Mutating a nanobody against a leucine-rich repeat protein

The target is a leucine-rich repeat domain-containing protein from uncultured Acetatifactor sp., possibly just one domain: MRKRRRKNVSDISALSELSNLTILSLAGNNIHDISDLSGLKNLEVLDVTANAINDPFIEEKLEMLGFKVNYNAISDFSVVLELPNLQDIMWEGNPVEDMSPLETARENGVRINGL

The starting nanobody, numbered sequentially along its chain, is: QVQLQESGGGLVQAGGSLRLSCAASGNTYSIYRTGWYRQAPGKERELVASIFSFGRTNYADSVKGRFTISRDNAKNTVYLQMNSLKPEDTAVYYCAAVDPGPIFTYTPSHTEFDYWGQGTQVTVSS

Here is the predicted structure of the unmutated complex.
């Protein structure tokens, strides 16, 4: 299958119907709201890392060189508490205001890098 | 475009070890899964091991406990350490990678890989 050039996704409402997903990556898009993911009851891995490069060092160097880097900017992670099968969350780089949903998920056994 | 180059194959006696390397080049930042397949003469290609960018691994039952897949992100290289080799492991080993674009969705039945290497021969003699 041919991969298309990267596009910046911001509206993920259509994903709410894909209840059989076990892994979902939305890394490096323009997403601000992930509440629509609450119906993904089989989801085990959620990757919403702000930058698709997956390397903060490379991202920092690009910004120092003046390139605009598109990234997710999710502040509300409360939806993760509605995902009963979640095992891993990649969230780094998002402007999280309240860490308590992520901390609660970690206490319940979810692997969260950087916590 | 991603290019995959396998290395590390060869001839080894039963009980021996080899380490295969899969070096990725090109636009590699969005590779989400890398796998090793093998194909022996007259047999179907089979997935041996795979690793996701976030570190989860899986193995075929026939190699569990003997093979280990790992990743070196600094070198854009995925390794397959093959220990306790048996004549039944004789095959051409192929590296494959998934680069899904902006949205990656996965269910357990997902088997597609976007890029493939040329293969490297592993021959295990008795």

Every structure and outcome here comes from computation, not from an assay.

1. Do p.Asp99Gly and p.Ile103Phe, both in the nanobody's CDR3, improve or worsen predicted binding? They worsen it greatly, so the starting design remains the parent, the best so far. Asp99 forms a salt bridge with target Lys3, and Ile103 rests against target Val9 and Leu26. Glycine removes the charge and phenylalanine may crowd the hydrophobic contact, but the mutant has no reliable pose to check.

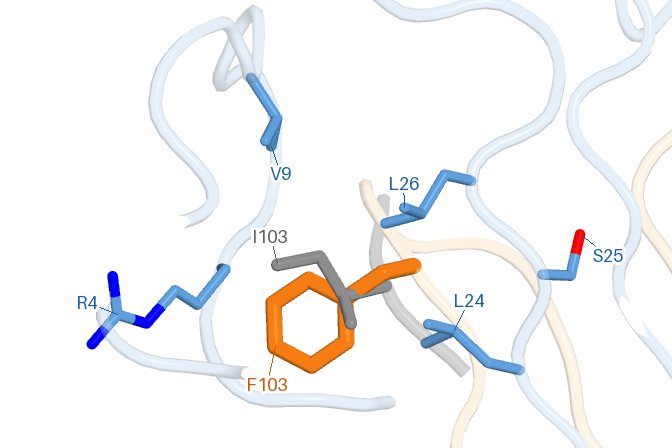
The p.Ile103Phe site near target Val9, Leu24 and Leu26, with the old side chain gray, the new orange and target residues blue. The close-ups each come from a single predicted structure, whose polar contacts are dashed; the text goes by what most predictions agree on, which may be fewer bonds.

2. What's the verdict on p.Ser30Trp, p.Asp99Glu, p.Pro102Met and p.Pro108His? Very unfavourable in the prediction, and the parent stays. Ser30 only grazes target Lys3, and glutamate keeps the charge at 99. The two CDR3 prolines contact target Val9 and Thr22, respectively. Replacing both may loosen the loop, though the new contacts are unresolved.

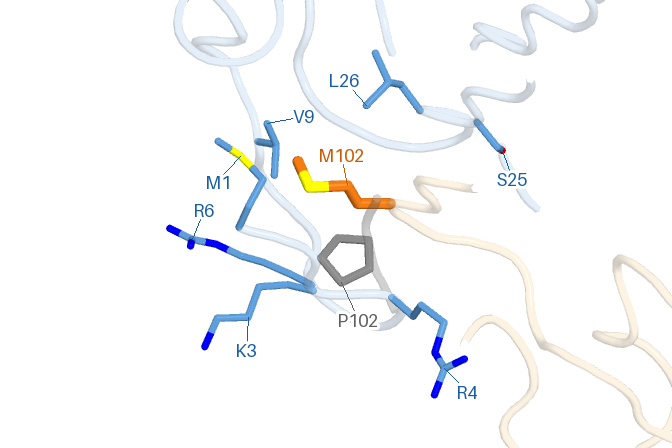
The p.Pro102Met site with target Arg6, Val9 and Leu26.

3. Up, down or flat: predicted binding after p.Tyr29Ile, p.Phe52Tyr, p.Phe104Pro and p.Asp114Asn? Far down, leaving the parent in place. Tyr29 and Asp114 make little or no contact, while Phe52 and Phe104 both lean on target Ile23. Phe104 also hydrogen-bonds to target Ser25, backbone to backbone. Proline lacks both the aromatic ring and an amide hydrogen, making it a plausible reason why no clear complex emerges.

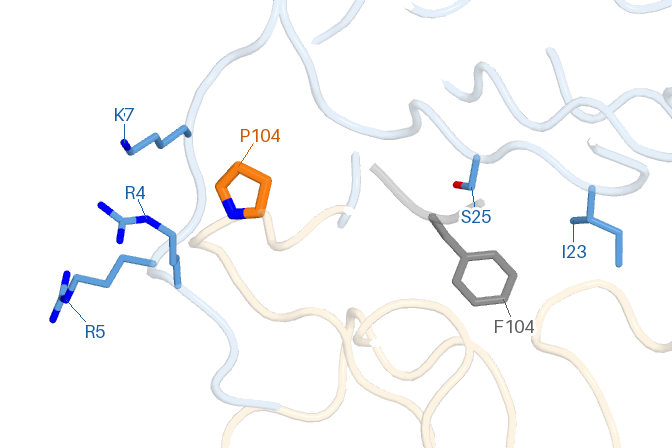
The p.Phe104Pro variant laid onto the parent's pose, by target Ile23 and Ser25.

4. Is the design with p.Phe54Arg, p.Pro100Trp, p.Phe104Tyr and p.Glu112Leu predicted to be affinity-enhancing, affinity-reducing or neutral? Strongly affinity-reducing, with no dependable placement, so it is dropped. Pro100 and Glu112 have no lasting contacts. Phe54, in CDR2, covers target Ile23, Val45 and Met90, a hydrophobic patch that probably suits arginine poorly. Tyrosine at 104 also brings a hydroxyl near target Ile23.

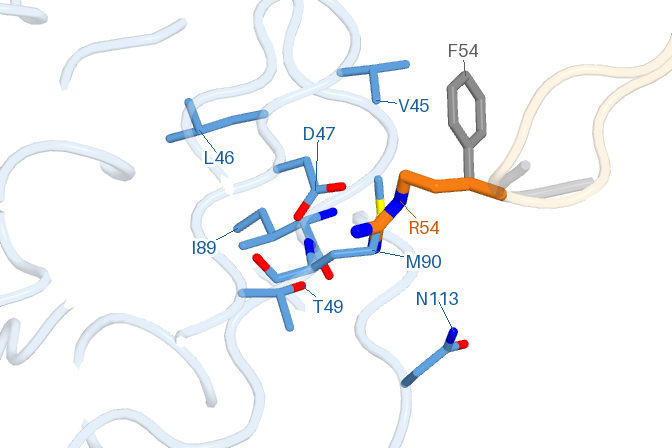
The p.Phe54Arg variant over the parent's pose, with target Val45, Asp47 and Met90.

5. Would p.Tyr29Asn with p.Arg56Asn improve or worsen modelled binding? The pair worsens it sharply and is not kept. Tyr29 has no regular partner, but Arg56 in CDR2 makes salt bridges to target Glu44 and Asp88 and a hydrogen bond to target Gln87. Short, neutral asparagine cannot form salt bridges, which may explain the uncertain docking.

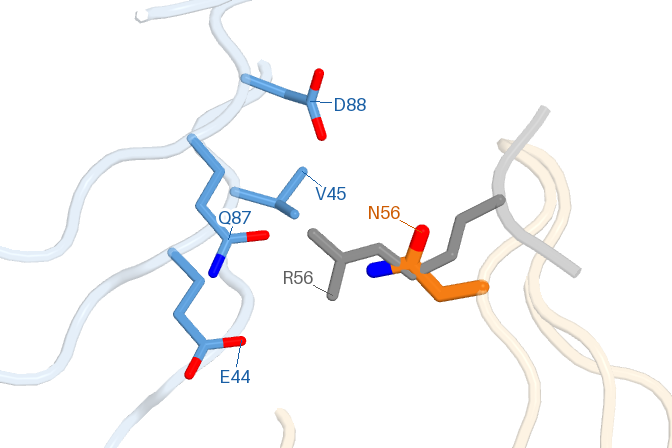
The p.Arg56Asn site with target Glu44, Gln87 and Asp88.

6. What verdict do p.Tyr32Ala, p.Phe54Tyr, p.Gly101Ser and p.Tyr106Gly receive? Unfavourable, with much weaker predicted binding and no change of parent. Tyr32 touches target Ser25 and hydrogen-bonds to target Asp47, whereas Gly101 has no stable contact. Tyr106 pairs its backbone with target Thr22 and Ile23, and flexible glycine may destabilise that pairing. Position 54 also gains a hydroxyl at the hydrophobic patch. With the pose undetermined, these effects cannot be separated.

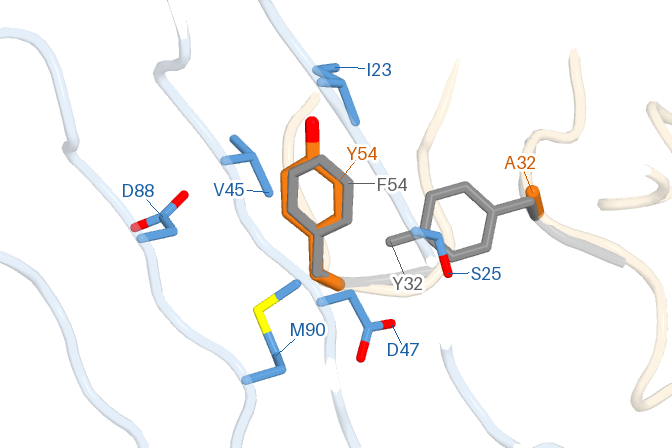
The p.Phe54Tyr and p.Tyr32Ala sites on the parent's pose, near target Ile23, Ser25, Asp47 and Met90.

7. Does expected binding go up, go down or stay flat with p.Phe52Tyr and p.Pro102Gly? It goes down steeply, and the parent stands. Phe52 sits against target Ile23, where an added hydroxyl may be unwelcome. Pro102 contacts target Val9, and its backbone hydrogen-bonds to target Asn29. Glycine gives up proline's ring and rigidity, which could unsettle both contacts, although the mutant cannot be placed reliably.

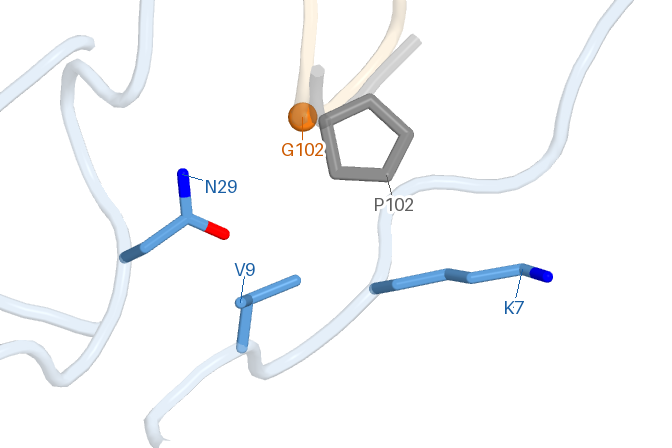
The p.Pro102Gly site with target Lys7, Val9 and Asn29.

8. How does the p.Phe54Ser, p.Pro100Ser design classify for predicted affinity? As heavily affinity-reducing, without a convincing complex, so it is discarded. Serine is too small and polar to cover target Ile23, Val45 and Met90 as Phe54 does. That seems the likelier cause, though Pro100 could shape CDR3 without a firm contact of its own.

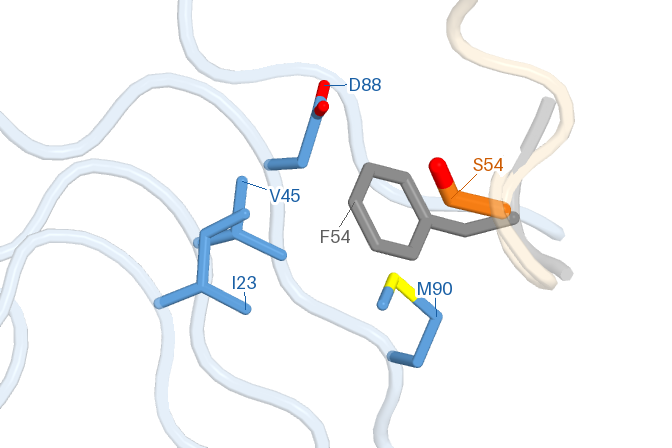
The p.Phe54Ser variant laid onto the parent's pose, beside target Ile23, Val45 and Met90.

9. Do p.Tyr29Trp, p.Ser30Pro, p.Tyr32Met and p.Ile103Met improve or worsen predicted binding? They improve it, and this design becomes the parent. The pose shifts. In CDR1, Trp29 lies against target Gly28, where tyrosine had no consistent contact. Pro30 loses serine's faint touch on target Lys3, and Met32 only brushes target Ser25, without the hydrogen bond to target Asp47. Met103 trades target Val9 for target Leu15 and Leu24 while keeping Leu26. New nonpolar packing may outweigh the losses, which include Asp99's salt bridge, but no single mutation can be credited.

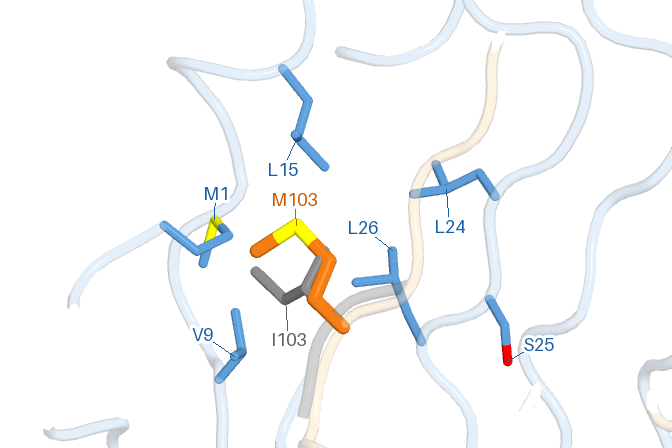
The p.Ile103Met site with target Val9, Leu15, Leu24 and Leu26.

10. What's the verdict on p.Met32Arg, p.Arg56Lys, p.Asp99Arg and p.Tyr106Phe? Highly unfavourable for modelled binding, so the parent is unchanged. Met32 and Asp99 contribute little contact here. Arg56 engages target Glu44 and Gln87 but also lies near the like-charged target Arg111. Lysine offers fewer hydrogen bonds, while Phe106 could in principle keep the backbone pairing. Two extra arginines may clash with the target's basic N-terminus, but there is no trustworthy pose to confirm this.

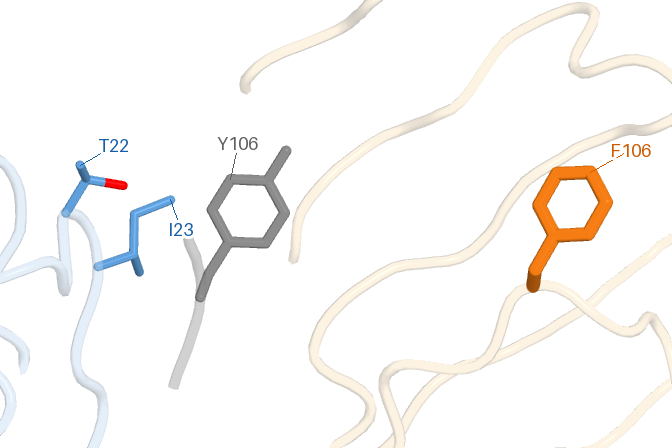
The p.Tyr106Phe variant over the parent's pose, with target Thr22 and Ile23.

11. Up, down or flat for p.Arg56His, p.Pro100Glu, p.Gly101Trp and p.Pro102Asn? Far down in predicted binding, and the design is set aside. Histidine, shorter and mostly uncharged, is unlikely to keep Arg56's salt bridge to target Glu44. Pro100 and Gly101 make no lasting contact, but replacing the whole Pro-Gly-Pro stretch could reshape the loop where it meets target Val9 and Asn29. The new arrangement stays uncertain.

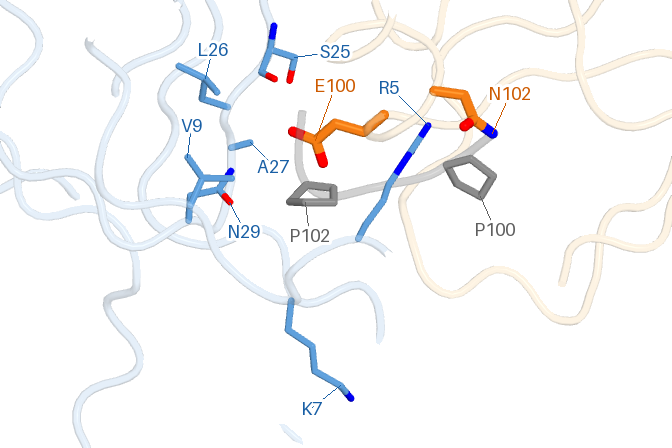
The p.Pro102Asn and p.Pro100Glu sites on the parent's pose, near target Lys7, Val9 and Asn29.

12. Are p.Arg56Thr, p.Pro102Phe, p.Thr105Ile and p.Tyr106Thr together expected to enhance affinity, reduce it or leave it alone? They reduce it severely, and the parent remains. The charge facing target Glu44 disappears, as does the proline against target Val9. Thr105 rests on target Leu21 and Tyr106 on target Ile23. Isoleucine looks reasonable beside a leucine, but with no well-defined complex, any benefit is hidden.

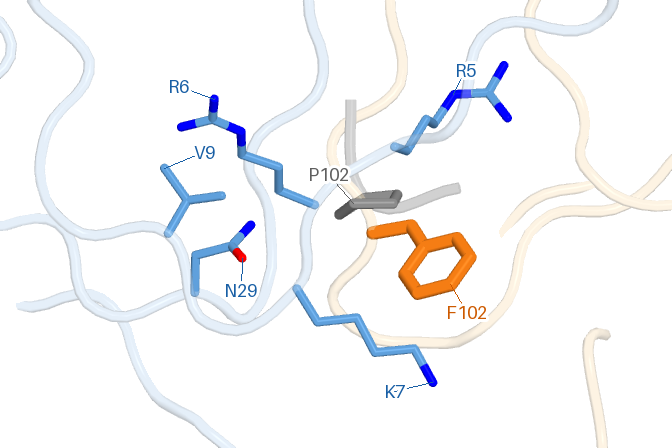
The p.Pro102Phe site with target Lys7, Val9 and Asn29.

13. Is predicted binding improved or worsened by p.Pro102Ser, p.Met103Lys, p.Thr105Met and p.Thr107Ala? It is greatly worsened, no credible pose appears, and none is kept. Lysine would put a charge where Met103 nestles among target Leu15, Leu24 and Leu26, which is probably costly. The other mutations alter contacts with target Val9 and Leu21, and alanine trims the side chain touching target Asn20.

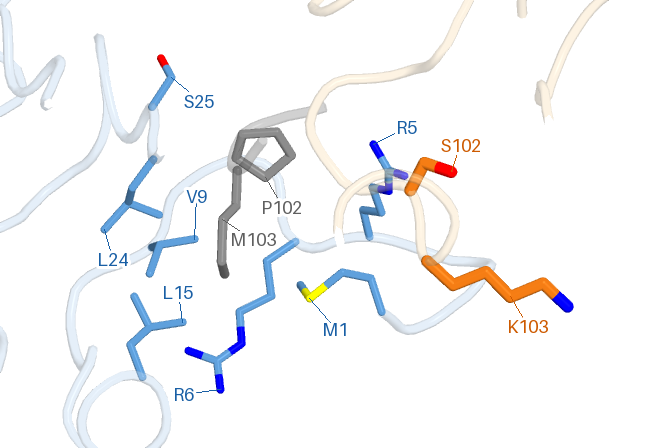
The p.Met103Lys and p.Pro102Ser sites on the parent's pose, with target Val9, Leu15 and Leu24.

14. What verdict goes to p.Met103Ile with p.Tyr115Gln? Favourable: predicted binding improves, making this the parent. The restored Ile103 leaves target Leu15 and Leu24 and again sits on target Val9 and Leu26. Neither tyrosine nor glutamine at 115 holds a contact. Meanwhile, Trp29 extends its reach to target Arg6, Asn8 and Asn29, and Arg56 regains target Asp88. Branched isoleucine may seat the loop better, though the two mutations are not tested apart.

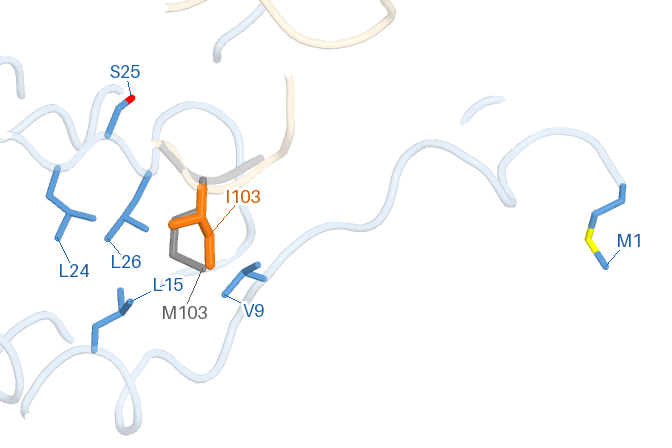
The p.Met103Ile site with target Val9, Leu15, Leu24 and Leu26.

15. Up, down or flat: computed binding after p.Phe52Tyr, p.Ile103Leu, p.Thr105Lys and p.Pro108Val? Down by a wide margin, so the parent holds. Leucine changes the shape presented to target Val9 and Leu26, and valine replaces the proline on target Thr22. A hydroxyl by target Ile23 and a charge by target Leu21 may both suit those nonpolar residues badly, though the mutant's position is unresolved.

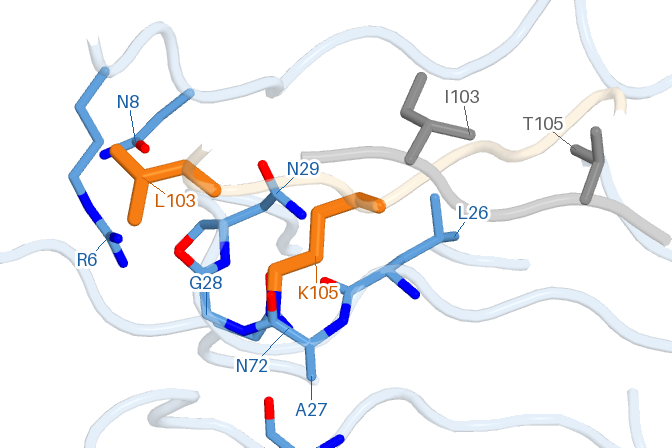
The p.Ile103Leu and p.Thr105Lys sites on the parent's pose, with target Asn8, Leu26 and Asn29.

16. Does the design with p.Thr28Ser, p.Pro30Glu, p.Phe52Leu and p.Thr107Ile class as affinity-enhancing, affinity-reducing or neutral? Strongly affinity-reducing in the prediction, and it is not adopted. Thr28 has a backbone hydrogen bond to target Arg6, which serine could keep, and Pro30 now touches target Ala52. Glutamate removes that proline, leucine removes a ring from target Ile23, and isoleucine removes a hydroxyl beside target Asn20. Without a settled pose, the cause is unclear.

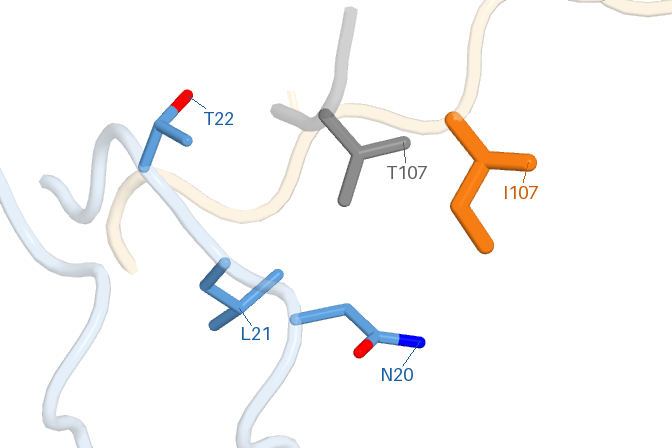
The p.Thr107Ile variant over the parent's pose, with target Asn20, Leu21 and Thr22.

The best overall is design 14, which carries p.Tyr29Trp, p.Ser30Pro, p.Tyr32Met and p.Tyr115Gln. It is predicted to bind far better than the start, with moderate confidence in its interface. Its sequence is: QVQLQESGGGLVQAGGSLRLSCAASGNTWPIMRTGWYRQAPGKERELVASIFSFGRTNYADSVKGRFTISRDNAKNTVYLQMNSLKPEDTAVYYCAAVDPGPIFTYTPSHTEFDQWGQGTQVTVSS

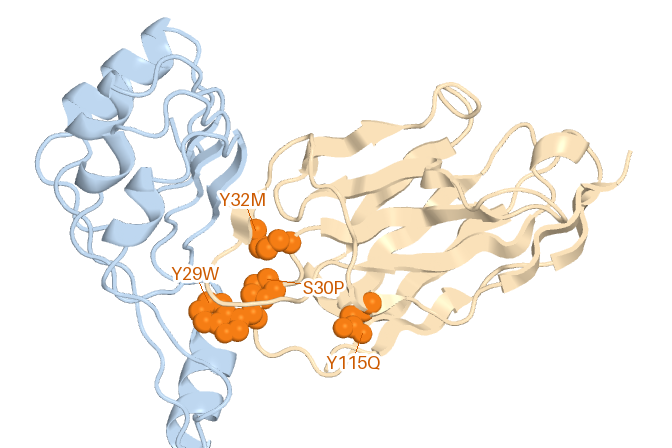
The final complex, with the target pale blue, the nanobody pale orange and side chains that differ from the start as orange spheres.

What does this target want from a binder? The predictions favour a CDR3 that pairs its backbone with the target's Thr22 to Ser25 strand through aromatic Phe104 and Tyr106. Around these, rigid Pro102 and hydrophobic Ile103 meet target Val9, while compact Thr105, Thr107 and Pro108 line target Asn20 to Thr22. In CDR2, they favour phenylalanines at 52 and 54 over the hydrophobic patch around target Ile23, and arginine at 56 facing target Glu44 and Asp88. In CDR1, the best design has a broad tryptophan at 29 against the target's loops, with proline at 30, and does without Tyr32's hydrogen bond.

The predictions argue against charged or polar groups at the hydrophobic contacts, replacing Arg56 or Pro102, and putting proline or glycine in the paired strand. Because every design combines mutations, these preferences are inferences about individual positions.